# Substitutions in a minibinder against a jacalin-type lectin domain

The target is a jacalin-type lectin domain-containing protein from Apioideae.

Target sequence: MIKVGAIWCNGTGWDHRGKTDIAQIFISRCEKRINFMQFVYCEDGGNKLVLSEKIGGDGDSGSLWLDSVTFDYPSEYITRVSGKYENIYSTKYLRSITFDTNRGRYGPFEAAPAKDSLEDTEFRYEVGRSKFGGFFGAFTSTGINSIGIYVKPLEKLVITPVKEE

Starting binder sequence: MDPSRNFERGFRKIVAGFRLSPARRRRLLRAGEDYLRRNPRRRFRSASEVLETSIEVLAAAGLDFEVAR

This is the structural model for those sequences.
Amino acid sequence: MIKVGAIWCNGTGWDHRGKTDIAQIFISRCEKRINFMQFVYCEDGGNKLVLSEKIGGDGDSGSLWLDSVTFDYPSEYITRVSGKYENIYSTKYLRSITFDTNRGRYGPFEAAPAKDSLEDTEFRYEVGRSKFGGFFGAFTSTGINSIGIYVKPLEKLVITPVKEE
Amino acid sequence: MDPSRNFERGFRKIVAGFRLSPARRRRLLRAGEDYLRRNPRRRFRSASEVLETSIEVLAAAGLDFEVAR
């Protein structure tokens, strides 16, 4: 698998390599930030639901928005992940995320930009002719510092696990 | 802000995300209503608390979860 994005690693690292069957994504946000994401994966051929750890922080009492993305897995799959980071001093925080699939678009799930901020770092990860291979990134108690995806080369190629980390 | 409406809305979204028979869906939704009836003064300070409590209610009602690491 090939890593796409998330070239900076401030915070606590997380790695969901190989978690490709997504039932649901929970997203908490407020006006100022995306607080956390949390995934529900399908494992054992769809027989088991696994709730991931929380990716990010709790938010505050003003964080009343809980969004969810529900996929019709396995026939619905991610084809693009896109969004924006906001720079706060030397640290980036996820401010916007959108999921595209073969069936549609979910999002953007976003917070308002900081006052006078023009330093959005945009990202757009295309799956292309590959397959979605899972998410990875880093977070703190304040929010999500990075998110990237794995992509798996065409399925007819039997050489897919990358030996190096 | 009405804490029971926050929980109800969030809980319903979470249940909607699972592939369930109509009967099982109704049973899980009733479990959420029963929780609110038993805990009329519960306040939720964040979406994280709503999600955590919802997961506990669902587990108690028989929806098997594992927590990944």

All structures are predicted, and every binding outcome is computed from them rather than measured.

## Ile14 to Val

With Ile14 changed to Val, the binder's predicted hold on the target tightens. The starting design has no reliable placement, whereas Val14, in helix 1, rests against target Phe26. The shorter hydrophobic side chain probably fits better beside the ring. This mutant becomes the best design so far.

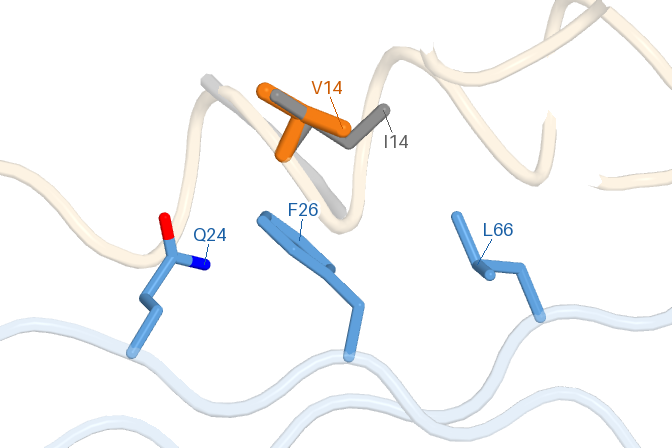
Ile14 to Val near target Gln24, Phe26 and Leu66, with the old side chain gray, the new one orange and target residues blue. Throughout, dashed lines are the polar contacts of just the one model drawn; the text follows the consensus of the predictions, so the two can differ.

## Arg9 to Lys, Leu51 to Phe

This mutant looks, in prediction, like a worse binder than the best design so far. Previously, Arg9 in helix 1 lies against target Trp65, and binder Leu51 in helix 3 against target Phe26, Gln38 and Leu66. The mutant cannot be placed reliably. Phenylalanine may be too bulky here, though either substitution could be responsible.

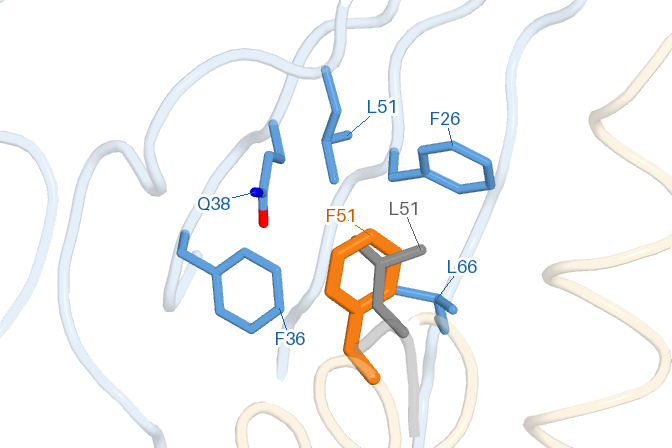
Leu51 to Phe near target Phe26, Phe36, Gln38 and Leu66.

## Ala47 to Val

For the binder carrying Ala47 to Val, predicted association is disfavored. Ala47, in helix 3, sits against target Phe36 and Leu66, and with valine the pose becomes uncertain. There seems to be little room for a branched side chain.

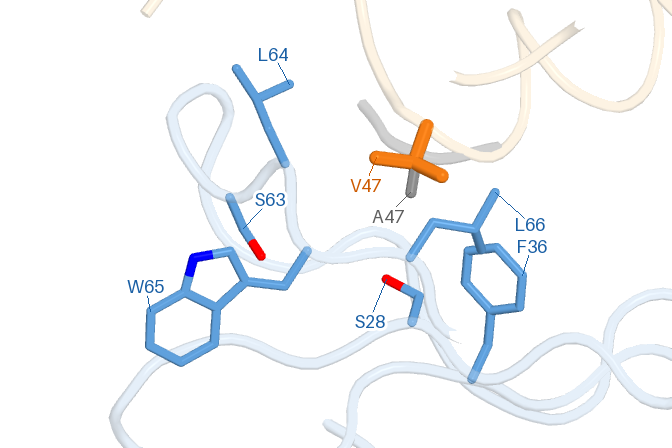
Ala47 to Val near target Phe36, Leu64 and Leu66.

## Gly17 to Glu, Phe65 to Asp

This pair merits attention because it severely impairs predicted binding. Gly17, in helix 1, only grazes the target, while the binder's loop residue Phe65 covers target Val40, Leu49 and Leu51. No dependable pose remains. A charge on that hydrophobic patch is a plausible cause, as is crowding at position 17.

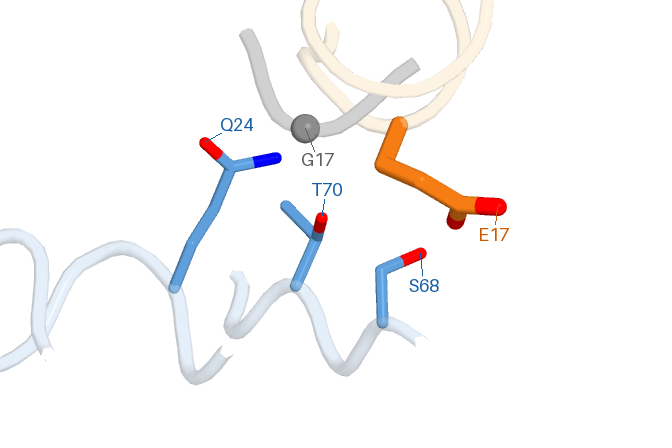
Gly17 to Glu near target Gln24, Ser68 and Thr70.

## Arg9 to Asn, Val14 to Ile

With both substitutions present, the predicted hold loosens. The pose that sets Arg9 against target Trp65 and Val14 against target Phe26 is no longer assured. The starting design also has Ile14 and an uncertain pose, making that reversion the likelier cause.

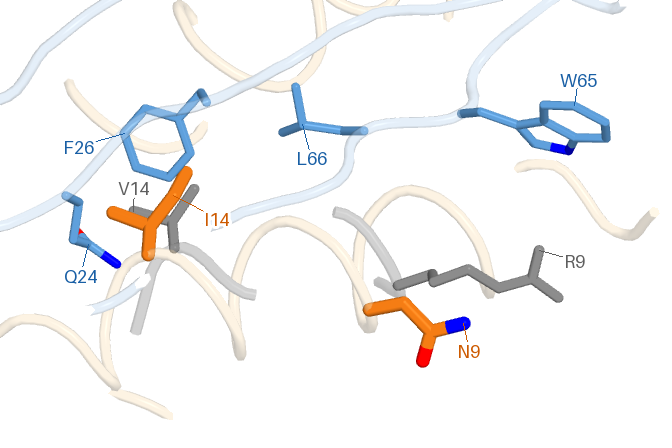
Val14 to Ile and Arg9 to Asn near target Phe26, Trp65 and Leu66.

## Asn6 to Ser, Ala16 to Tyr, Arg19 to Gln, Leu51 to His

In the model, this mutant looks like a worse binder, and its placement is uncertain. Glutamine cannot reproduce the salt bridge from the binder's loop residue Arg19 to target Asp72, and histidine brings polarity to the largely hydrophobic site of binder Leu51. In helix 1, Asn6 (against target Leu64) and Ala16 (near target Thr70) also change, so the cause is unresolved.

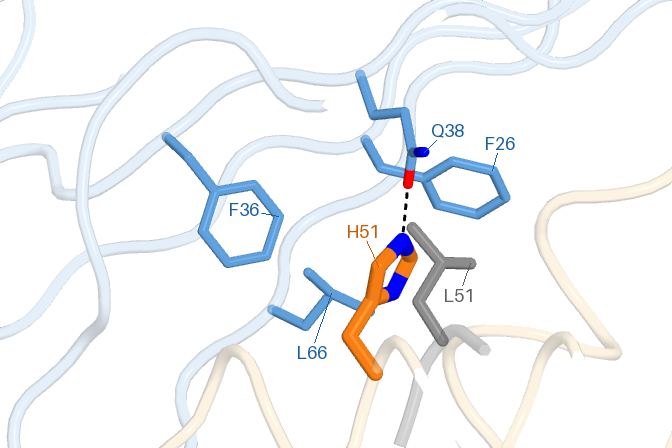
Leu51 to His near target Phe26, Phe36, Gln38 and Leu66.

## Ala16 to Gln, Leu51 to Glu, Leu63 to Asn, Glu66 to Leu

For this mutant, predicted association is strongly disfavored, and no reliable pose emerges. Binder Ala16 and Leu63 have little or no target contact beforehand, whereas binder Glu66 forms a salt bridge with target Lys48. Burying Glu51 against target Phe26 and Leu66 may be the costliest change, although it is not isolated.

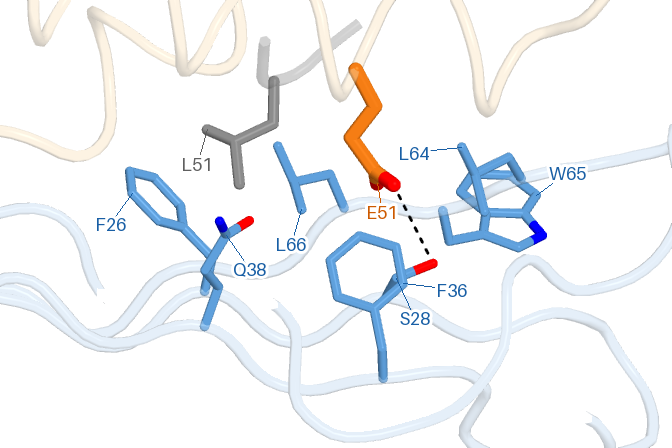
Leu51 to Glu near target Phe26, Phe36, Gln38 and Leu66.

## Ala16 to Glu

Ala16 to Glu merits attention because it leaves predicted binding about the same. Alanine skims target Thr70, and glutamate adds only glancing contact with target Gln24 and Ser68, suggesting a peripheral position. Ala16 stays.

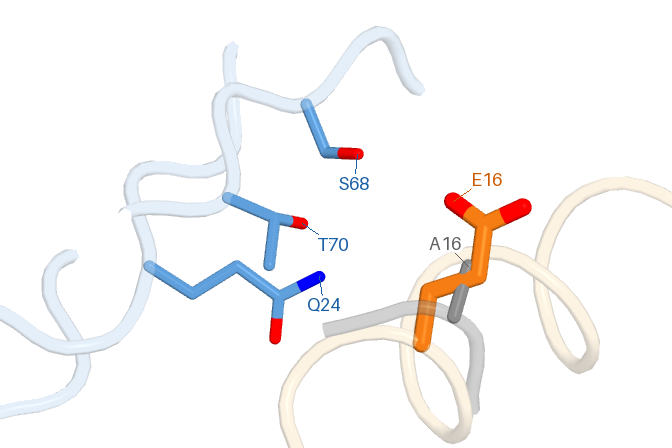
Ala16 to Glu near target Gln24, Ser68 and Thr70.

## Glu66 to Ala

With Glu66 changed to Ala, the predicted hold stays about level. This loop residue loses its packing and salt bridge with target Lys48 but keeps backbone hydrogen bonds to target Leu49 and Leu51. The salt bridge therefore seems dispensable. The mutant is not adopted.

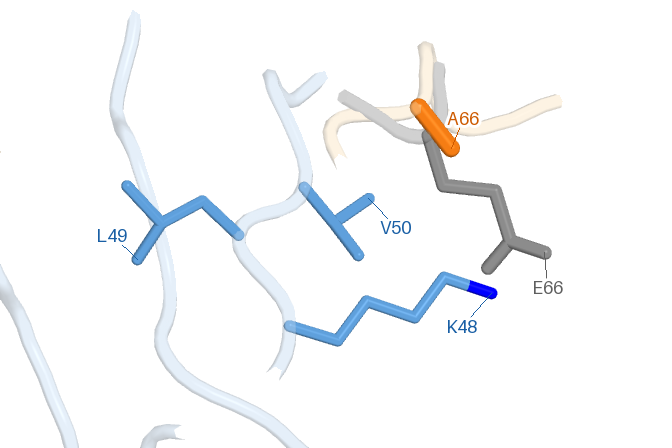
Glu66 to Ala near target Lys48, Leu49 and Val50.

## Pro3 to Ser

This mutant looks like a better binder in prediction and becomes the best design so far. Pro3, early in helix 1, has no consistent target contact, while Ser3 brushes target Leu64 and the pose shifts. So light a contact hardly explains the gain; removing proline may let the helix settle differently.

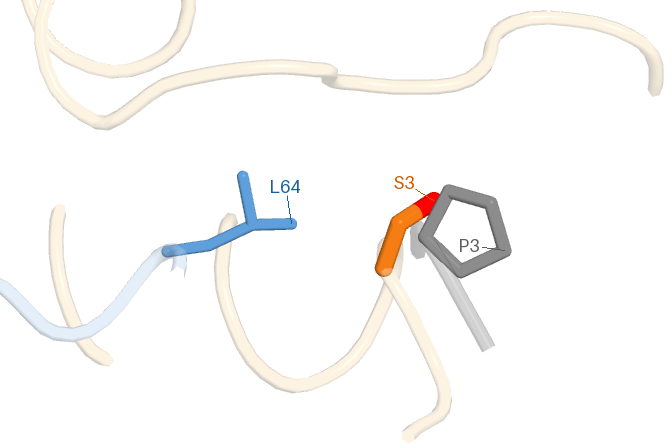
Pro3 to Ser near target Leu64.

## Asn6 to Val, Lys13 to Val, Arg19 to Leu, Ser48 to Asn

For the binder carrying these substitutions, predicted association is strongly disfavored. The pose shifts, and Val6 loses contact with target Leu64. Val13, in helix 1, lacks the hydrogen bonds of Lys13 to target Gln24 and Leu66. Leu19 gives up the salt bridge to target Asp72 and the hydrogen bond to target Tyr73. Asn48, in helix 3, still bonds to target Lys54 and Asp58, so the damage probably lies among the other three.

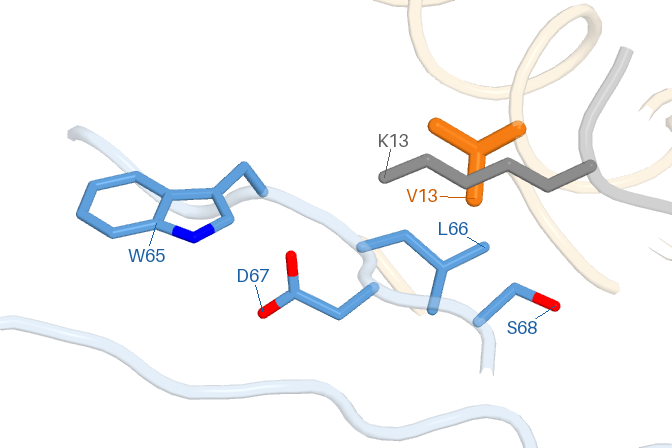
Lys13 to Val near target Leu66, Asp67 and Ser68.

## Phe44 to Leu, Glu66 to Ala

This pair merits attention because it improves predicted binding, and both substitutions are kept. Loop position 44 only grazes target Leu64 before and after. Ala66 loses the salt bridge to target Lys48 but retains packing and its backbone bonds. The pose shifts, bringing binder Val50 in helix 3 against target Leu64, which may account for the gain. Ala66 alone is neutral in the earlier design, and neither substitution can be credited separately.

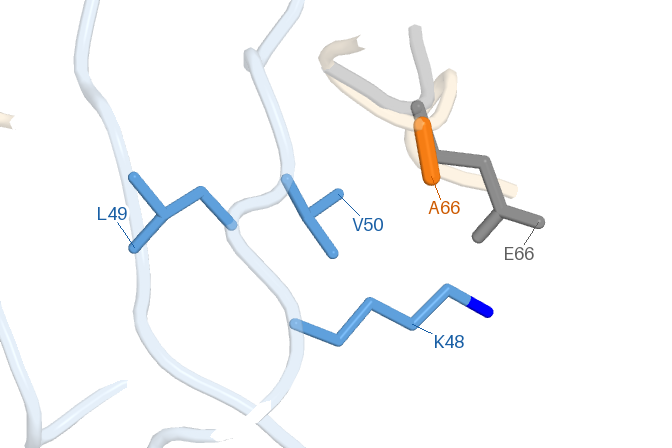
Glu66 to Ala near target Lys48, Leu49 and Val50.

## Asn6 to Tyr, Ala61 to Glu

With both substitutions present, the predicted hold tightens, and both are carried forward. Asn6 meets only target Leu64, whereas the Tyr6 ring also reaches target Trp65. Position 61, in helix 3, makes no lasting target contact as either residue, and binder Ala66 stops packing against target Lys48. The broader aromatic contact is the likelier source of the gain.

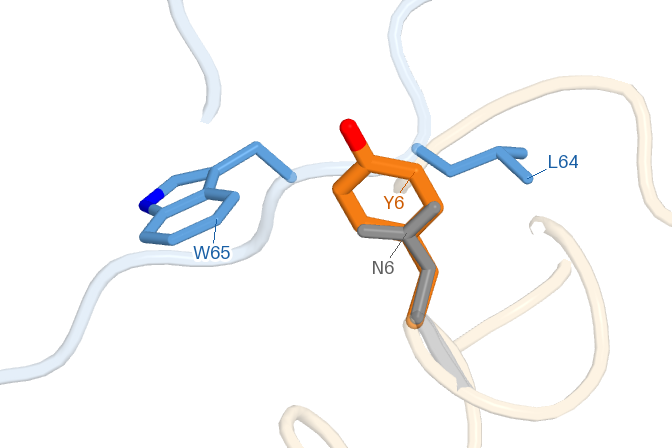
Asn6 to Tyr near target Leu64 and Trp65.

## Lys13 to His

This mutant looks, in prediction, neither better nor worse than the best design so far. His13 keeps the backbone hydrogen bond to target Gln24. It trades a salt bridge to target Asp67 and a bond to target Leu66 for packing against Asp67 and hydrogen bonds to target Ser68, while binder Arg9 takes up bonding to the Leu66 backbone. The exchanges apparently balance, and Lys13 stays.

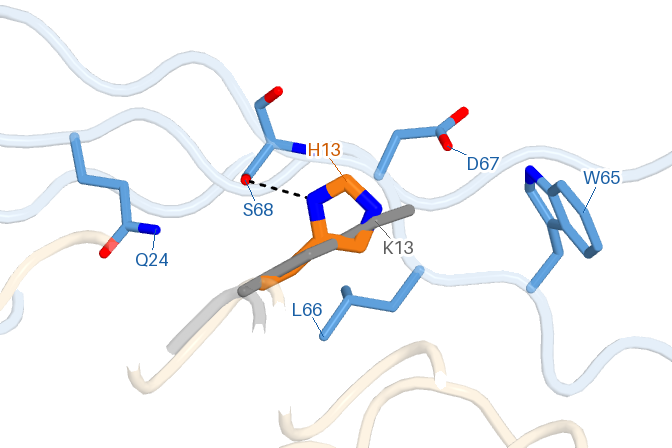
Lys13 to His near target Gln24, Leu66, Asp67 and Ser68.

## Tyr6 to Trp, Lys13 to His, Leu44 to Phe, Val50 to Ile

For this mutant, predicted association is favored, and all four substitutions are kept. Trp6 lays a larger ring on target Leu64 and Trp65, and His13 again bonds to target Ser68. Ile50 maintains packing against target Leu64, while Phe44 touches it more lightly than Leu44 does. Binder Ala47 gains contact with target Leu64 and Leu66. Since His13 alone is neutral, fuller hydrophobic packing around Leu64 is a plausible explanation.

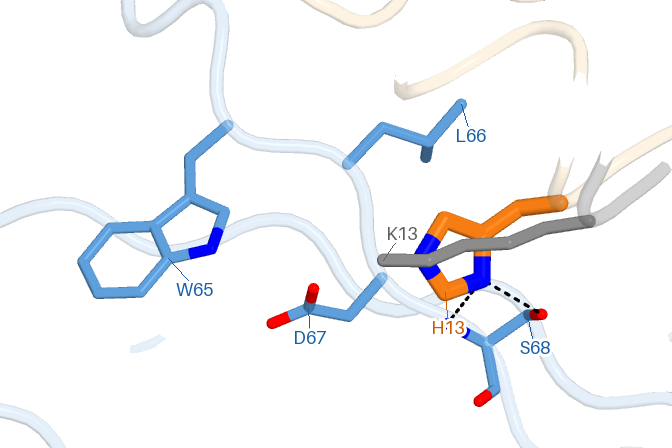
Lys13 to His near target Trp65, Leu66, Asp67 and Ser68.

## Leu51 to Asp

Leu51 to Asp merits attention because it severely impairs predicted binding. Binder Leu51 nestles among target Phe26, Phe36 and Leu66. The mutant adopts a different pose, in which Asp51 loses Phe26 and hydrogen-bonds to target Ser28. That bond probably cannot repay the cost of burying a charge.

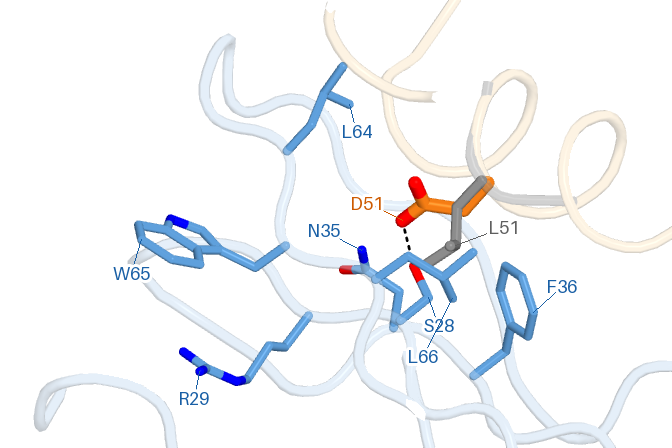
Leu51 to Asp near target Ser28, Phe36 and Leu66, with the old binder laid onto the new pose.

## Arg9 to Asn, Arg19 to Thr, Arg45 to His, Phe65 to Ile

With these substitutions present, the predicted hold stays about level, and none is adopted. Asn9 keeps the hydrogen bond to target Leu66 but loses the salt bridge to target Asp67. Thr19 loses contact with target Asp72 and Tyr73, and loop position 45 remains peripheral. Ile65 still covers target Leu49 and Leu51, exchanging target Val40 for Val50. The two salt bridges seem expendable here, unless another change compensates.

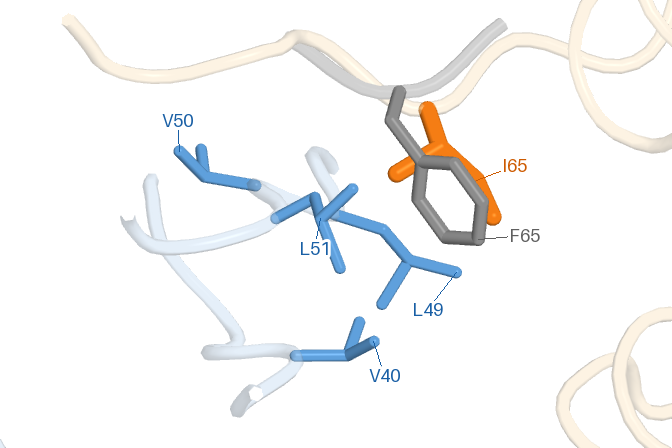
Phe65 to Ile near target Val40, Leu49, Val50 and Leu51.

## Arg45 to Ala

In the model, this mutant looks neither better nor worse. Both side chains merely skim target Gly62 and Leu64, suggesting that arginine contributes little. Arg45 stays.

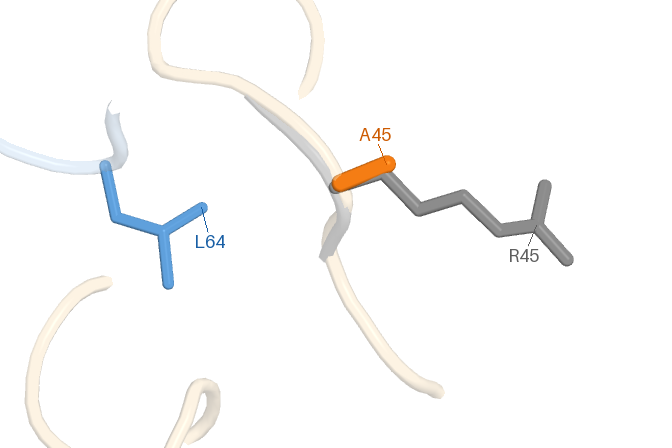
Arg45 to Ala near target Leu64.

## The final design and what the predictions favor

The best design overall carries Ser3, Trp6, His13, Val14, Ile50, Glu61 and Ala66. It is predicted to bind far better than the start, with a confidently modelled interface.

Final binder sequence: MDSSRWFERGFRHVVAGFRLSPARRRRLLRAGEDYLRRNPRRRFRSASEILETSIEVLAAEGLDFAVAR

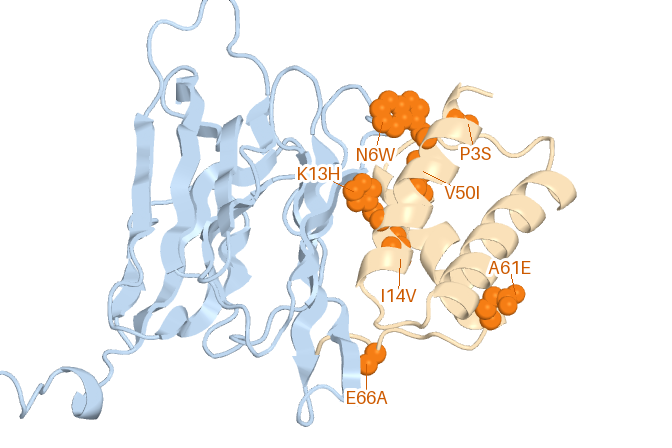
The final complex, with the target pale blue, the binder pale orange and side chains that differ from the start as orange spheres.

The predictions favor closely fitted hydrophobic side chains over target Phe26, Phe36 and Leu66: valine at binder position 14, alanine at 47 and leucine at 51. Target Leu64 and Trp65 appear to suit an aromatic residue at binder position 6, supported by Ile50 on Leu64. Target Leu49 and Leu51 accept phenylalanine or isoleucine at binder position 65, alongside backbone hydrogen bonds from position 66.

Around this core, lysine or histidine serves at binder position 13, and serine is preferred to proline at 3. Binder positions 16 and 45 tolerate the single substitutions tried, and the salt bridges from 9, 19 and 66 seem secondary. The predictions disfavor extra bulk at binder positions 14 and 47, probably a charge at 65, and most clearly an acidic side chain at 51.